# Minibinder substitutions against ribosomal protein uS17

The target is the bacterial small ribosomal subunit protein uS17.

Target sequence: MSENIENTETVAKATQRHRRQLTGEVVSKVPKSKTAVVKVTRTYLHPQYRKYVRRSKKYMTHDENDTTEVGDIIVIEECRPVSKRKRWRLRSIVRKNI

Starting binder: HHHHSEEAIEKFIKEILELIIEFVKSQLKYIKRFIKKAKEEGVSIEEVLEFIEDIVESIVLFIEYLIDEYKEFLAQ

The two are predicted to dock like this:
């Protein structure tokens, strides 16, 4: 019987709310620096023109074991800065490139 | 004894060249994927412009990374 585990999970979930997760595509790689650049695209309705607009942003992402390839769809997670320009890390791979 | 010798400079330059080769290979792969998409599905002018922006932004990020590597080498 592990009923106290539920309280631990609740605390962990609340703590995890401070770490944003994004899904995007790997667009470039520098394996020796354990870096992948991930493009995250979002679509929103422009409030004044009522037209859908696409915007993308690129995130430098730490890939410790060089498991990603250009074209992979991955989830990245915000983390303490690994370096001056890297504040995101690989969380999981959603889909390997085709 | 840990000076920037001619050998240390040569080793650093070779490492930079390797990083450049890796980056170029990744960009060629990204280009190939875009060409495949264009051939199979077609692409709009807006998608072409976004693709060009992706290439340019990746180059800028890589140049900034190389500058950081050079500064780190000088600090040794």
């Amino acid at each position: 019987m592990s009923e106290n585990i539920e309280n631990t999970e609740t605390v962990a979930k609340a703590t995890q709310r401070h770490r944003r997760q994004l899904t995007g595509e790997v667009v470039s790689k520098v394996p020796k620096s354990k870096t992948a650049v991930v493009k995250v695209t979002r679509t929103y309705l422009h409030p004044q023109y009522r037209k859908y607009v696409r915007r993308s942003k690129k995130y430098m992402t730490h890939d410790e074991n060089d498991t990603t390839e250009v074209g992979d769809i991955i989830v990245i997670e915000e983390c303490r800065p690994v370096s001056k320009r890297k504040r995101w890390r690989l969380r999981s791979i959603v889909r390997k490139n085709i | 004894h840990h000076h920037h010798s001619e050998e240390a400079i040569e080793k650093f330059i070779k490492e930079i060249l390797e990083l450049i080769i890796e980056f170029v290979k990744s960009q060629l792969k990204y280009i190939k994927r875009f060409i495949k998409k264009a051939k199979e599905e077609g692409v709009s002018i807006e998608e072409v412009l976004e693709f060009i922006e992706d290439i340019v932004e990746s180059i800028v990020l890589f140049i900034e990374y190389l500058i950081d590597e050079y500064k780190e080498f000088l600090a040794q």

All structures and binding effects here are computed, not measured.

## Around the target's Lys32 loop

In trial 1, the L19M variant is predicted to perform far better against the target than the starting design. Leu19, on binder helix 1, rests against target Lys32, while methionine reaches both Lys32 and Val30. Binder Glu15 also gains contact with Lys32, and binder Arg33 with target Asn97. The longer, unbranched side chain may settle more easily into this spot. This variant becomes the incumbent.

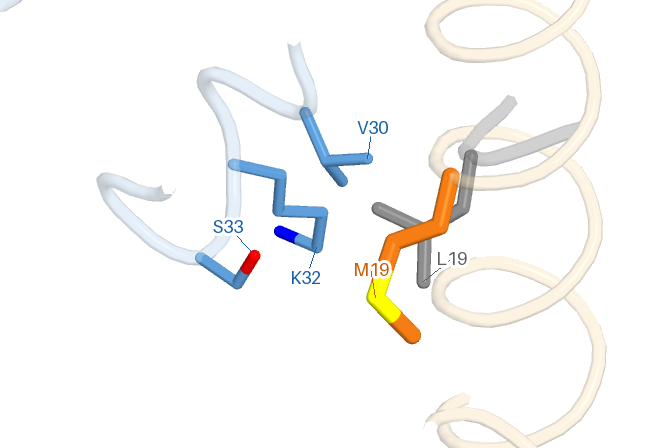
L19M near target Val30, Lys32 and Ser33, with the old side chain in gray, the new one in orange and target residues in blue. Here and below, any dashes link polar atoms that lie close in one sampled model; only those that persist from model to model count as bonds in the text.

My read on E22M, trial 2, is probably a large loss in predicted affinity. Glu22, on helix 1, lies against target Pro31 and Lys32 and hydrogen bonds to the Lys32 backbone. The variant has no reliable modelled placement. Methionine is a poor hydrogen-bond partner, so it likely cannot hold the loop as glutamate does. The incumbent stays.

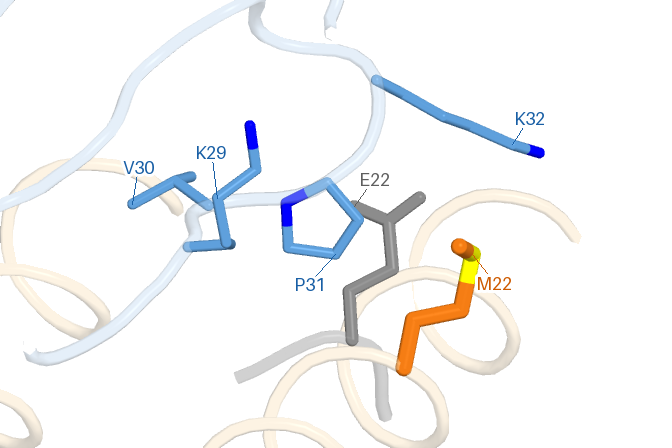
E22M beside target Val30, Pro31 and Lys32.

The way I see it, E18N+D68E in trial 3 is a large predicted loss for binding. Glu18, on helix 1, forms a salt bridge with target Lys32, and Asp68, on helix 2, pairs with target Lys84 and Arg85. One substitution removes a charge and the other extends one, and the resulting complex is too uncertain to read. Neither can be blamed individually, and both are dropped.

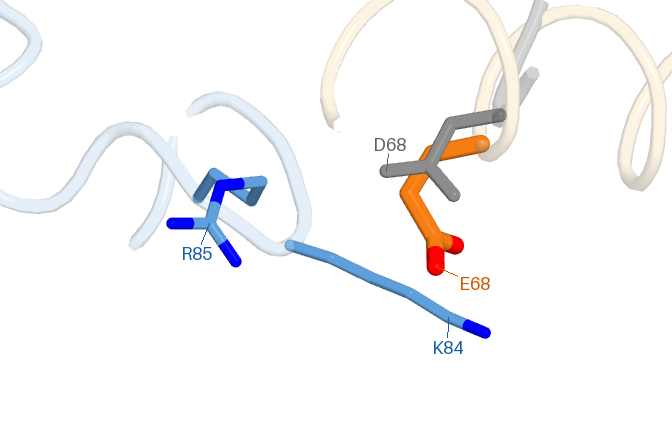
D68E beside target Lys84 and Arg85.

## Helix 2 and the flanking salt bridges

Trial 4's L61F variant is expected to perform far worse than the incumbent. Leu61, on helix 2, touches target Lys58, and phenylalanine adds contact with target Val37. However, binder Asp54 stops nestling against Lys58, and binder Asp68 loses its salt bridge to target Lys84. The ring may be too bulky to fit without disturbing the helix's other contacts. Leucine is kept.

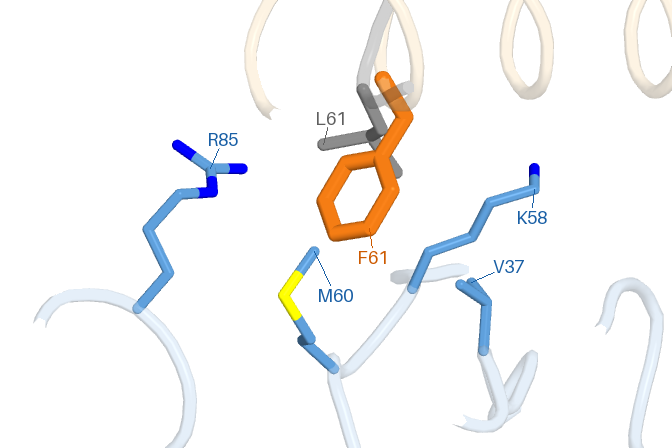
L61F among target Val37, Lys58 and Met60.

For E18F+E64Y, trial 5, my read of the prediction is probably a large drop in affinity. Binder Glu18 pairs with target Lys32, and Glu64, on helix 2, lies along target Arg85 and forms a salt bridge with it. With aromatic rings in their place, no dependable binding arrangement emerges. Removing these charge pairs is a plausible cause, though their shares cannot be separated. The incumbent stands.

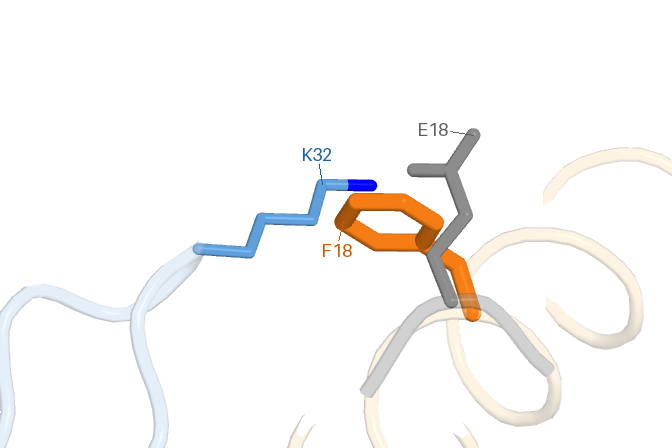
E18F beside target Lys32.

As I see it, E18D in trial 6 is a predicted loss for binding. Aspartate still touches target Lys32 but does not make glutamate's salt bridge, and the distant bridge from binder Asp68 to target Lys84 also goes. The charge is unchanged and the side chain is one carbon shorter, which suggests that reach matters here. Glu18 stays.

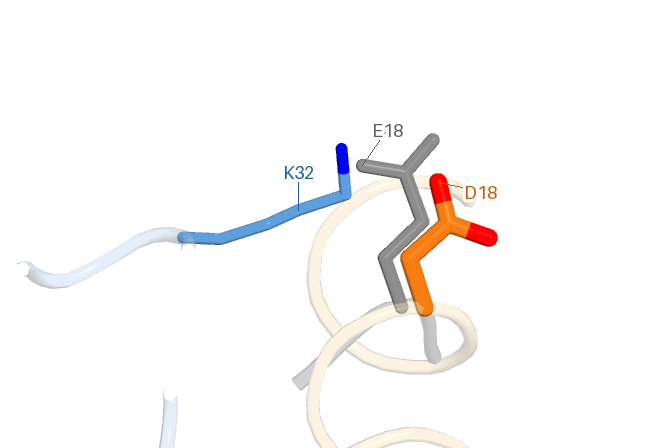
E18D next to target Lys32.

In trial 7, the D68Y variant is computed to perform far worse than the incumbent. Binder Asp68 offers a small, negative group to the target loop carrying Lys84 and Arg85. Tyrosine is large and neutral, and the variant cannot be placed on the target with any certainty. Lost charge, added bulk or both could be responsible. It is set aside.

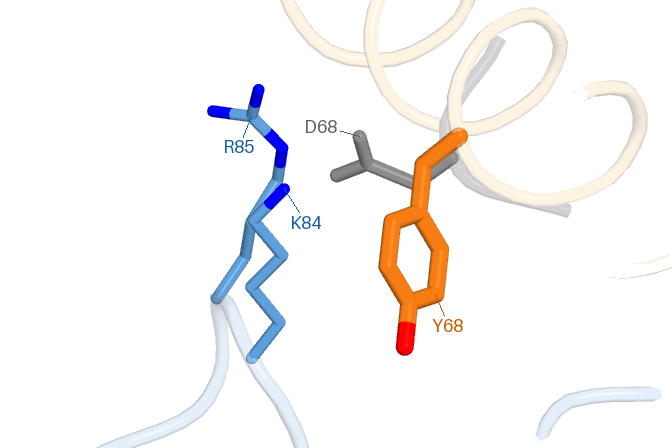
D68Y near target Lys84 and Arg85, with the variant laid onto the earlier design's pose.

## The middle of helix 2

My read on L61E, trial 8, is probably a large loss in modelled affinity. Binder Leu61 contacts target Lys58, so an acid might seem a natural partner, yet the variant finds no convincing fit. Target Val37 and Met60 are also close, and a carboxylate may be costly to bury beside them. Together with L61F, this points to a preference for a medium-sized nonpolar side chain. Leu61 is retained.

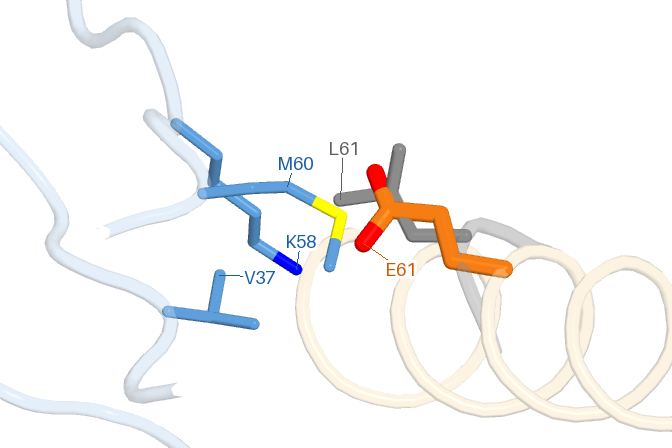
L61E among target Val37, Lys58 and Met60.

The way I see it, F62Y in trial 9 is a large computed loss for binding. Phe62, on helix 2, presses against target Val30. Tyrosine adds only a hydroxyl, but the modelled complex becomes unreliable. The hydroxyl may lack room or a hydrogen-bond partner in this nonpolar contact. The incumbent is unchanged.

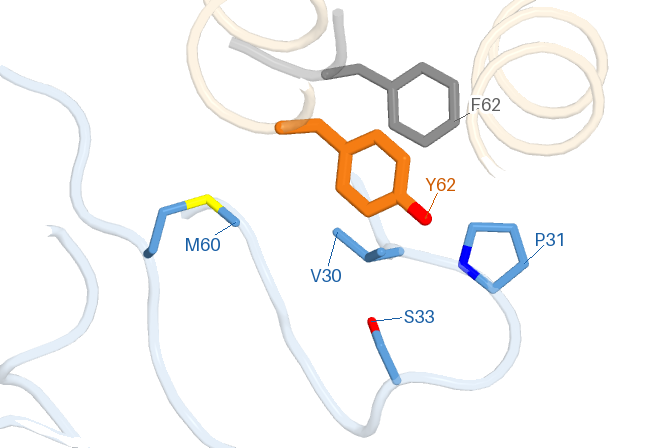
F62Y near target Val30, Pro31, Ser33 and Met60.

Against the target, trial 10's E57W variant is predicted to perform far worse than the incumbent. Glu57, on helix 2, lies against target Lys58 and forms a salt bridge with it. Tryptophan cannot form that bridge and needs much more room, either of which may explain why no trustworthy arrangement is found. The substitution is discarded.

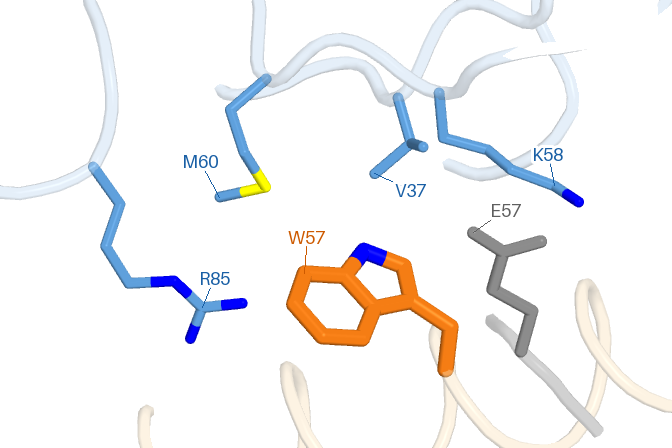
E57W near target Val37, Lys58, Met60 and Arg85.

## Contacts with target Val30, Lys32 and Lys58

For M19L+F23T, trial 11, my read is probably a loss in predicted affinity. The restored Leu19 touches both target Val30 and Lys32 this time, so reaching Val30 is not unique to methionine. Phe23, on helix 1, covers target Ser28 and Val30, whereas threonine only grazes the stretch from Ser28 to Val30. Binder Ser26 and Gln27 gain hydrogen bonds to Ser28, while binder Asp68 no longer lies against target Arg85.

Trial 1 suggests that returning to leucine has a cost. Losing the ring may add to it, but F23T is never tested alone. Neither substitution is carried forward.

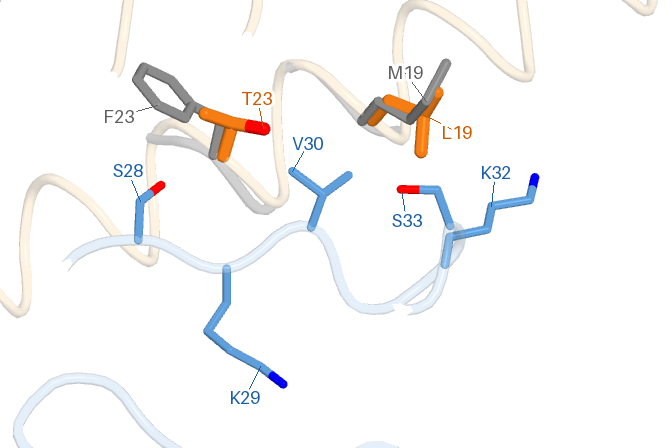
M19L+F23T along target Ser28, Lys29, Val30 and Lys32.

As I see it, E22K+D68E in trial 12 is a large predicted loss for binding. Lysine cannot accept the hydrogen bond that binder Glu22 takes from the target's Lys32 backbone, and it brings like charges together. Binder Asp68, paired with target Lys84 and Arg85, is lengthened at the same time. The variant's position on the target is unresolved, and either change could be responsible. The incumbent stays.

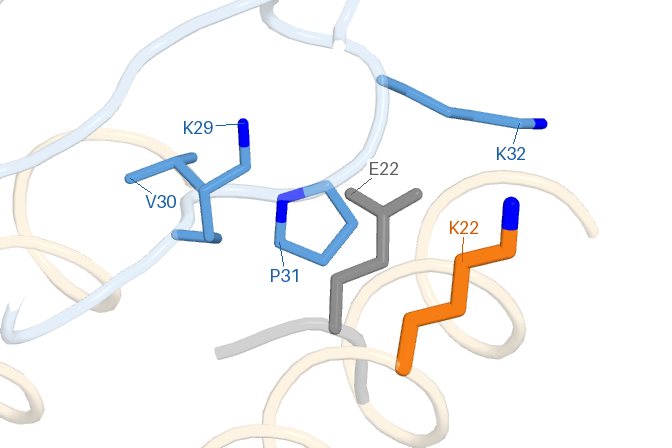
E22K beside target Val30, Pro31 and Lys32.

In trial 13, the E57D variant is expected to perform better than the incumbent. Aspartate keeps both the close contact and the salt bridge with target Lys58. Binder Leu61 shifts from Lys58 to target Val37, while binder Tyr65 loses a hydrogen bond to target Ser33 and binder Asp68 loses its bridge to target Lys84.

A shorter acid may hold Lys58 in a better position, although the contacts do not clearly explain the gain. The Lys84 bridge appears dispensable, so its loss is a weak explanation for trials 4 and 6. The new incumbent carries L19M+E57D.

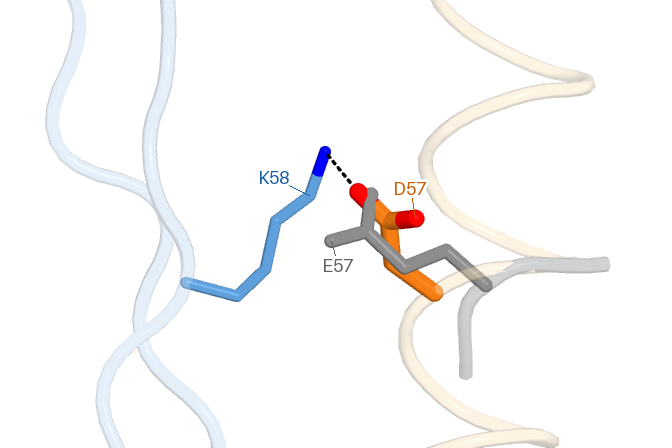
E57D beside target Lys58.

My read on E22Q, trial 14, is probably no real difference in predicted affinity. Glutamine preserves the contacts with target Pro31 and Lys32, including the hydrogen bond to the Lys32 backbone. Set beside E22M, this suggests that binder position 22 needs a well-placed hydrogen-bonding group more than a negative charge. With nothing gained, Glu22 stays.

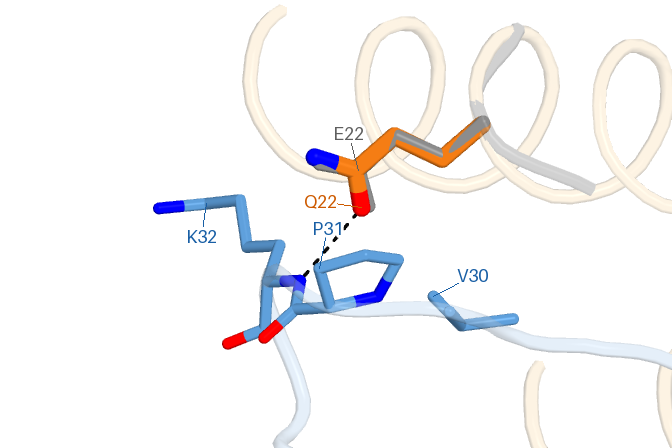
E22Q beside target Val30, Pro31 and Lys32.

## The target's strands and adjoining loops

The way I see it, E22K+E50P in trial 15 is a large modelled loss for binding. Binder Glu22 again gives up its hydrogen-bond acceptor beside target Lys32. Glu50, on helix 2, forms salt bridges with target Lys39 and Arg54, which proline cannot do, and proline also tends to disrupt helices. No credible complex emerges to distinguish these effects, and both substitutions are dropped.

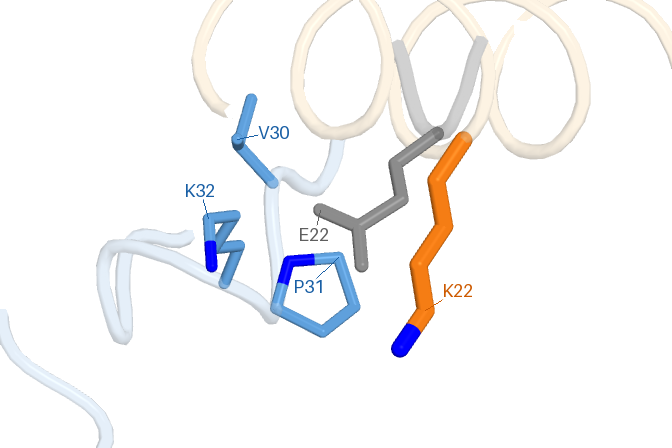
E22K near target Val30, Pro31 and Lys32, with the variant laid onto the earlier design's pose.

Trial 16's Y30K variant is predicted to perform far worse against the target than the incumbent. Tyr30, on helix 1, lays its ring against target Val27 and Val70 and hydrogen bonds to target Lys39. The lysine variant has no well-defined placement. It probably covers the valines less well, and it would bring a positive charge near Lys39. Tyrosine is kept.

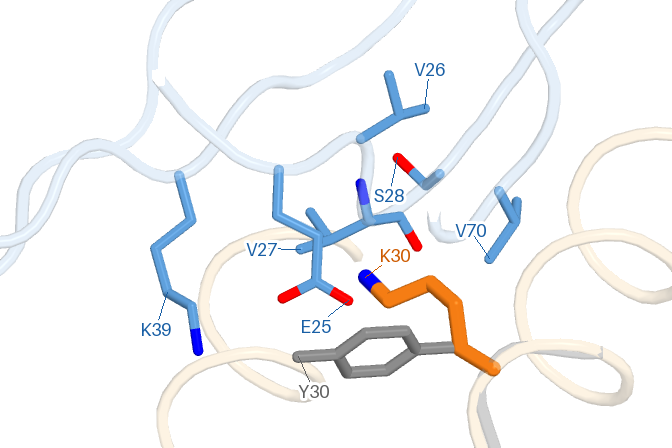
Y30K near target Val27, Lys39 and Val70, with the variant laid onto the earlier design's pose.

For D54Y, trial 17, my read of the computation is probably a large loss in affinity. Asp54, on helix 2, touches target Lys39 and Lys58 and forms salt bridges with both. With tyrosine, the binding arrangement is left in doubt. A bulky, neutral ring seems poorly suited to a site where a compact acid serves both lysines. The incumbent stands.

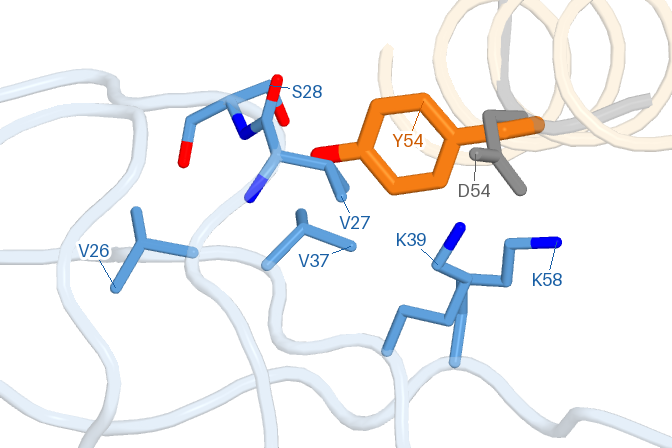
D54Y near target Val37, Lys39 and Lys58, with the variant laid onto the earlier design's pose.

As I see it, E18R in trial 18 is a large predicted loss for binding. Arginine gives up glutamate's salt bridge with target Lys32, though it touches that residue and hydrogen bonds to target Ser33 and the Pro31 backbone. Meanwhile, binder Glu15 and Met19 lose contact with Lys32, and binder Glu22 loses its hydrogen bond to the Lys32 backbone. The reversed charge may unsettle the whole cluster, at a cost the new bonds do not repay. Glu18 is retained.

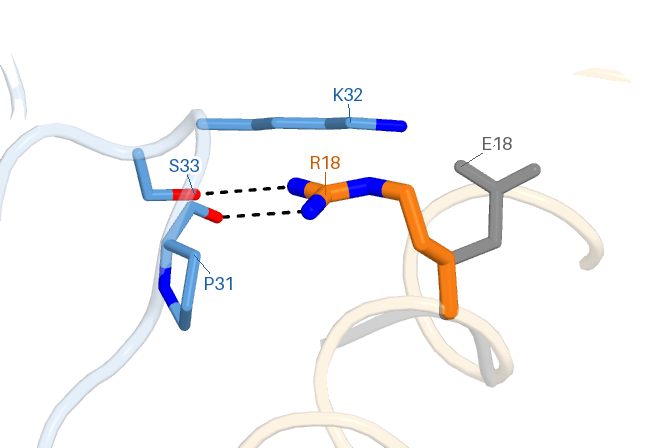
E18R beside target Pro31, Lys32 and Ser33.

In trial 19, the V24L+Y65H variant is computed to perform better than the incumbent. Position 24, on helix 1, has no consistent target contact as either valine or leucine. On helix 2, Tyr65 touches target Ser33, and histidine keeps that contact and adds a hydrogen bond. The smaller ring may line up better with the serine, while leucine could help indirectly by favoring the helix. The trial cannot divide the credit, and both are carried forward.

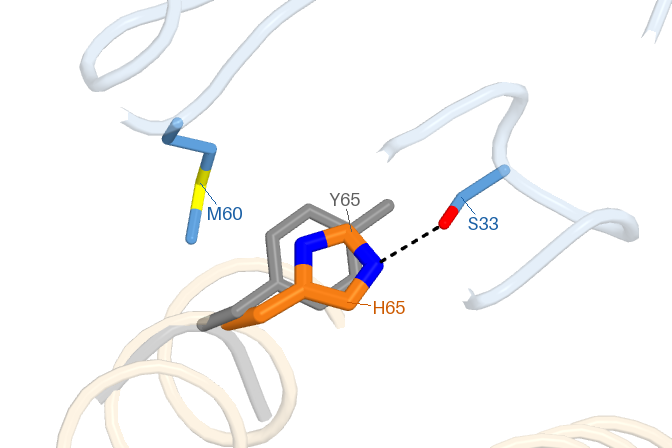
Y65H near target Ser33 and Met60.

## The whole interface

The best design overall carries L19M+V24L+E57D+Y65H. It is predicted to bind far better than the starting design, and its interface is modelled with confidence.

Final binder: HHHHSEEAIEKFIKEILEMIIEFLKSQLKYIKRFIKKAKEEGVSIEEVLEFIEDIVDSIVLFIEHLIDEYKEFLAQ

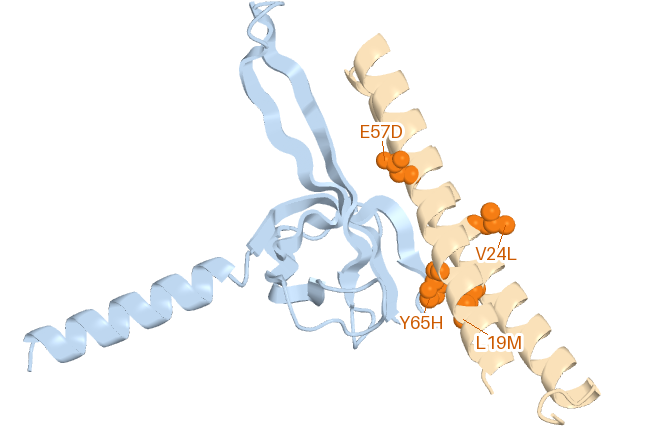
The final complex, with the target in pale blue, the binder in pale orange and side chains that differ from the start as orange spheres.

## What the target wants from a binder

The predictions favor a nonpolar core of contacts flanked by acids that meet the target's lysines and arginines. Around target Val30, they favor methionine at binder position 19 and phenylalanine at 62, with Phe23 alongside on less direct evidence. Binder position 61 suits leucine, against target Val37 and Met60. Binder Tyr30 supplies both a ring for target Val27 and Val70 and a hydroxyl for target Lys39.

At the target's Lys32 loop, the predictions favor glutamate at binder position 18, where both charge and length seem to count. Position 22 takes glutamate or glutamine, either of which can bond to the loop's backbone. Binder His65 hydrogen bonds to target Ser33, though its benefit is seen only together with Leu24.

Along helix 2, the favored residues are aspartate at 54 for target Lys39 and Lys58, at 57 for Lys58, and at 68 for Arg85. Binder Glu50 and Glu64 add salt bridges, to Lys39 and Arg54 and to Arg85 respectively, but neither is tested alone.

The predictions disfavor aromatic rings in place of the acids at 54, 57 and 68, positive charge at 18 or 30, and methionine at 22. They also argue against a ring or an acid at 61 and an added hydroxyl at 62. Even conservative substitutions depend on the site: shortening glutamate to aspartate is predicted to help at 57, where the salt bridge survives, and to hurt at 18, where it does not.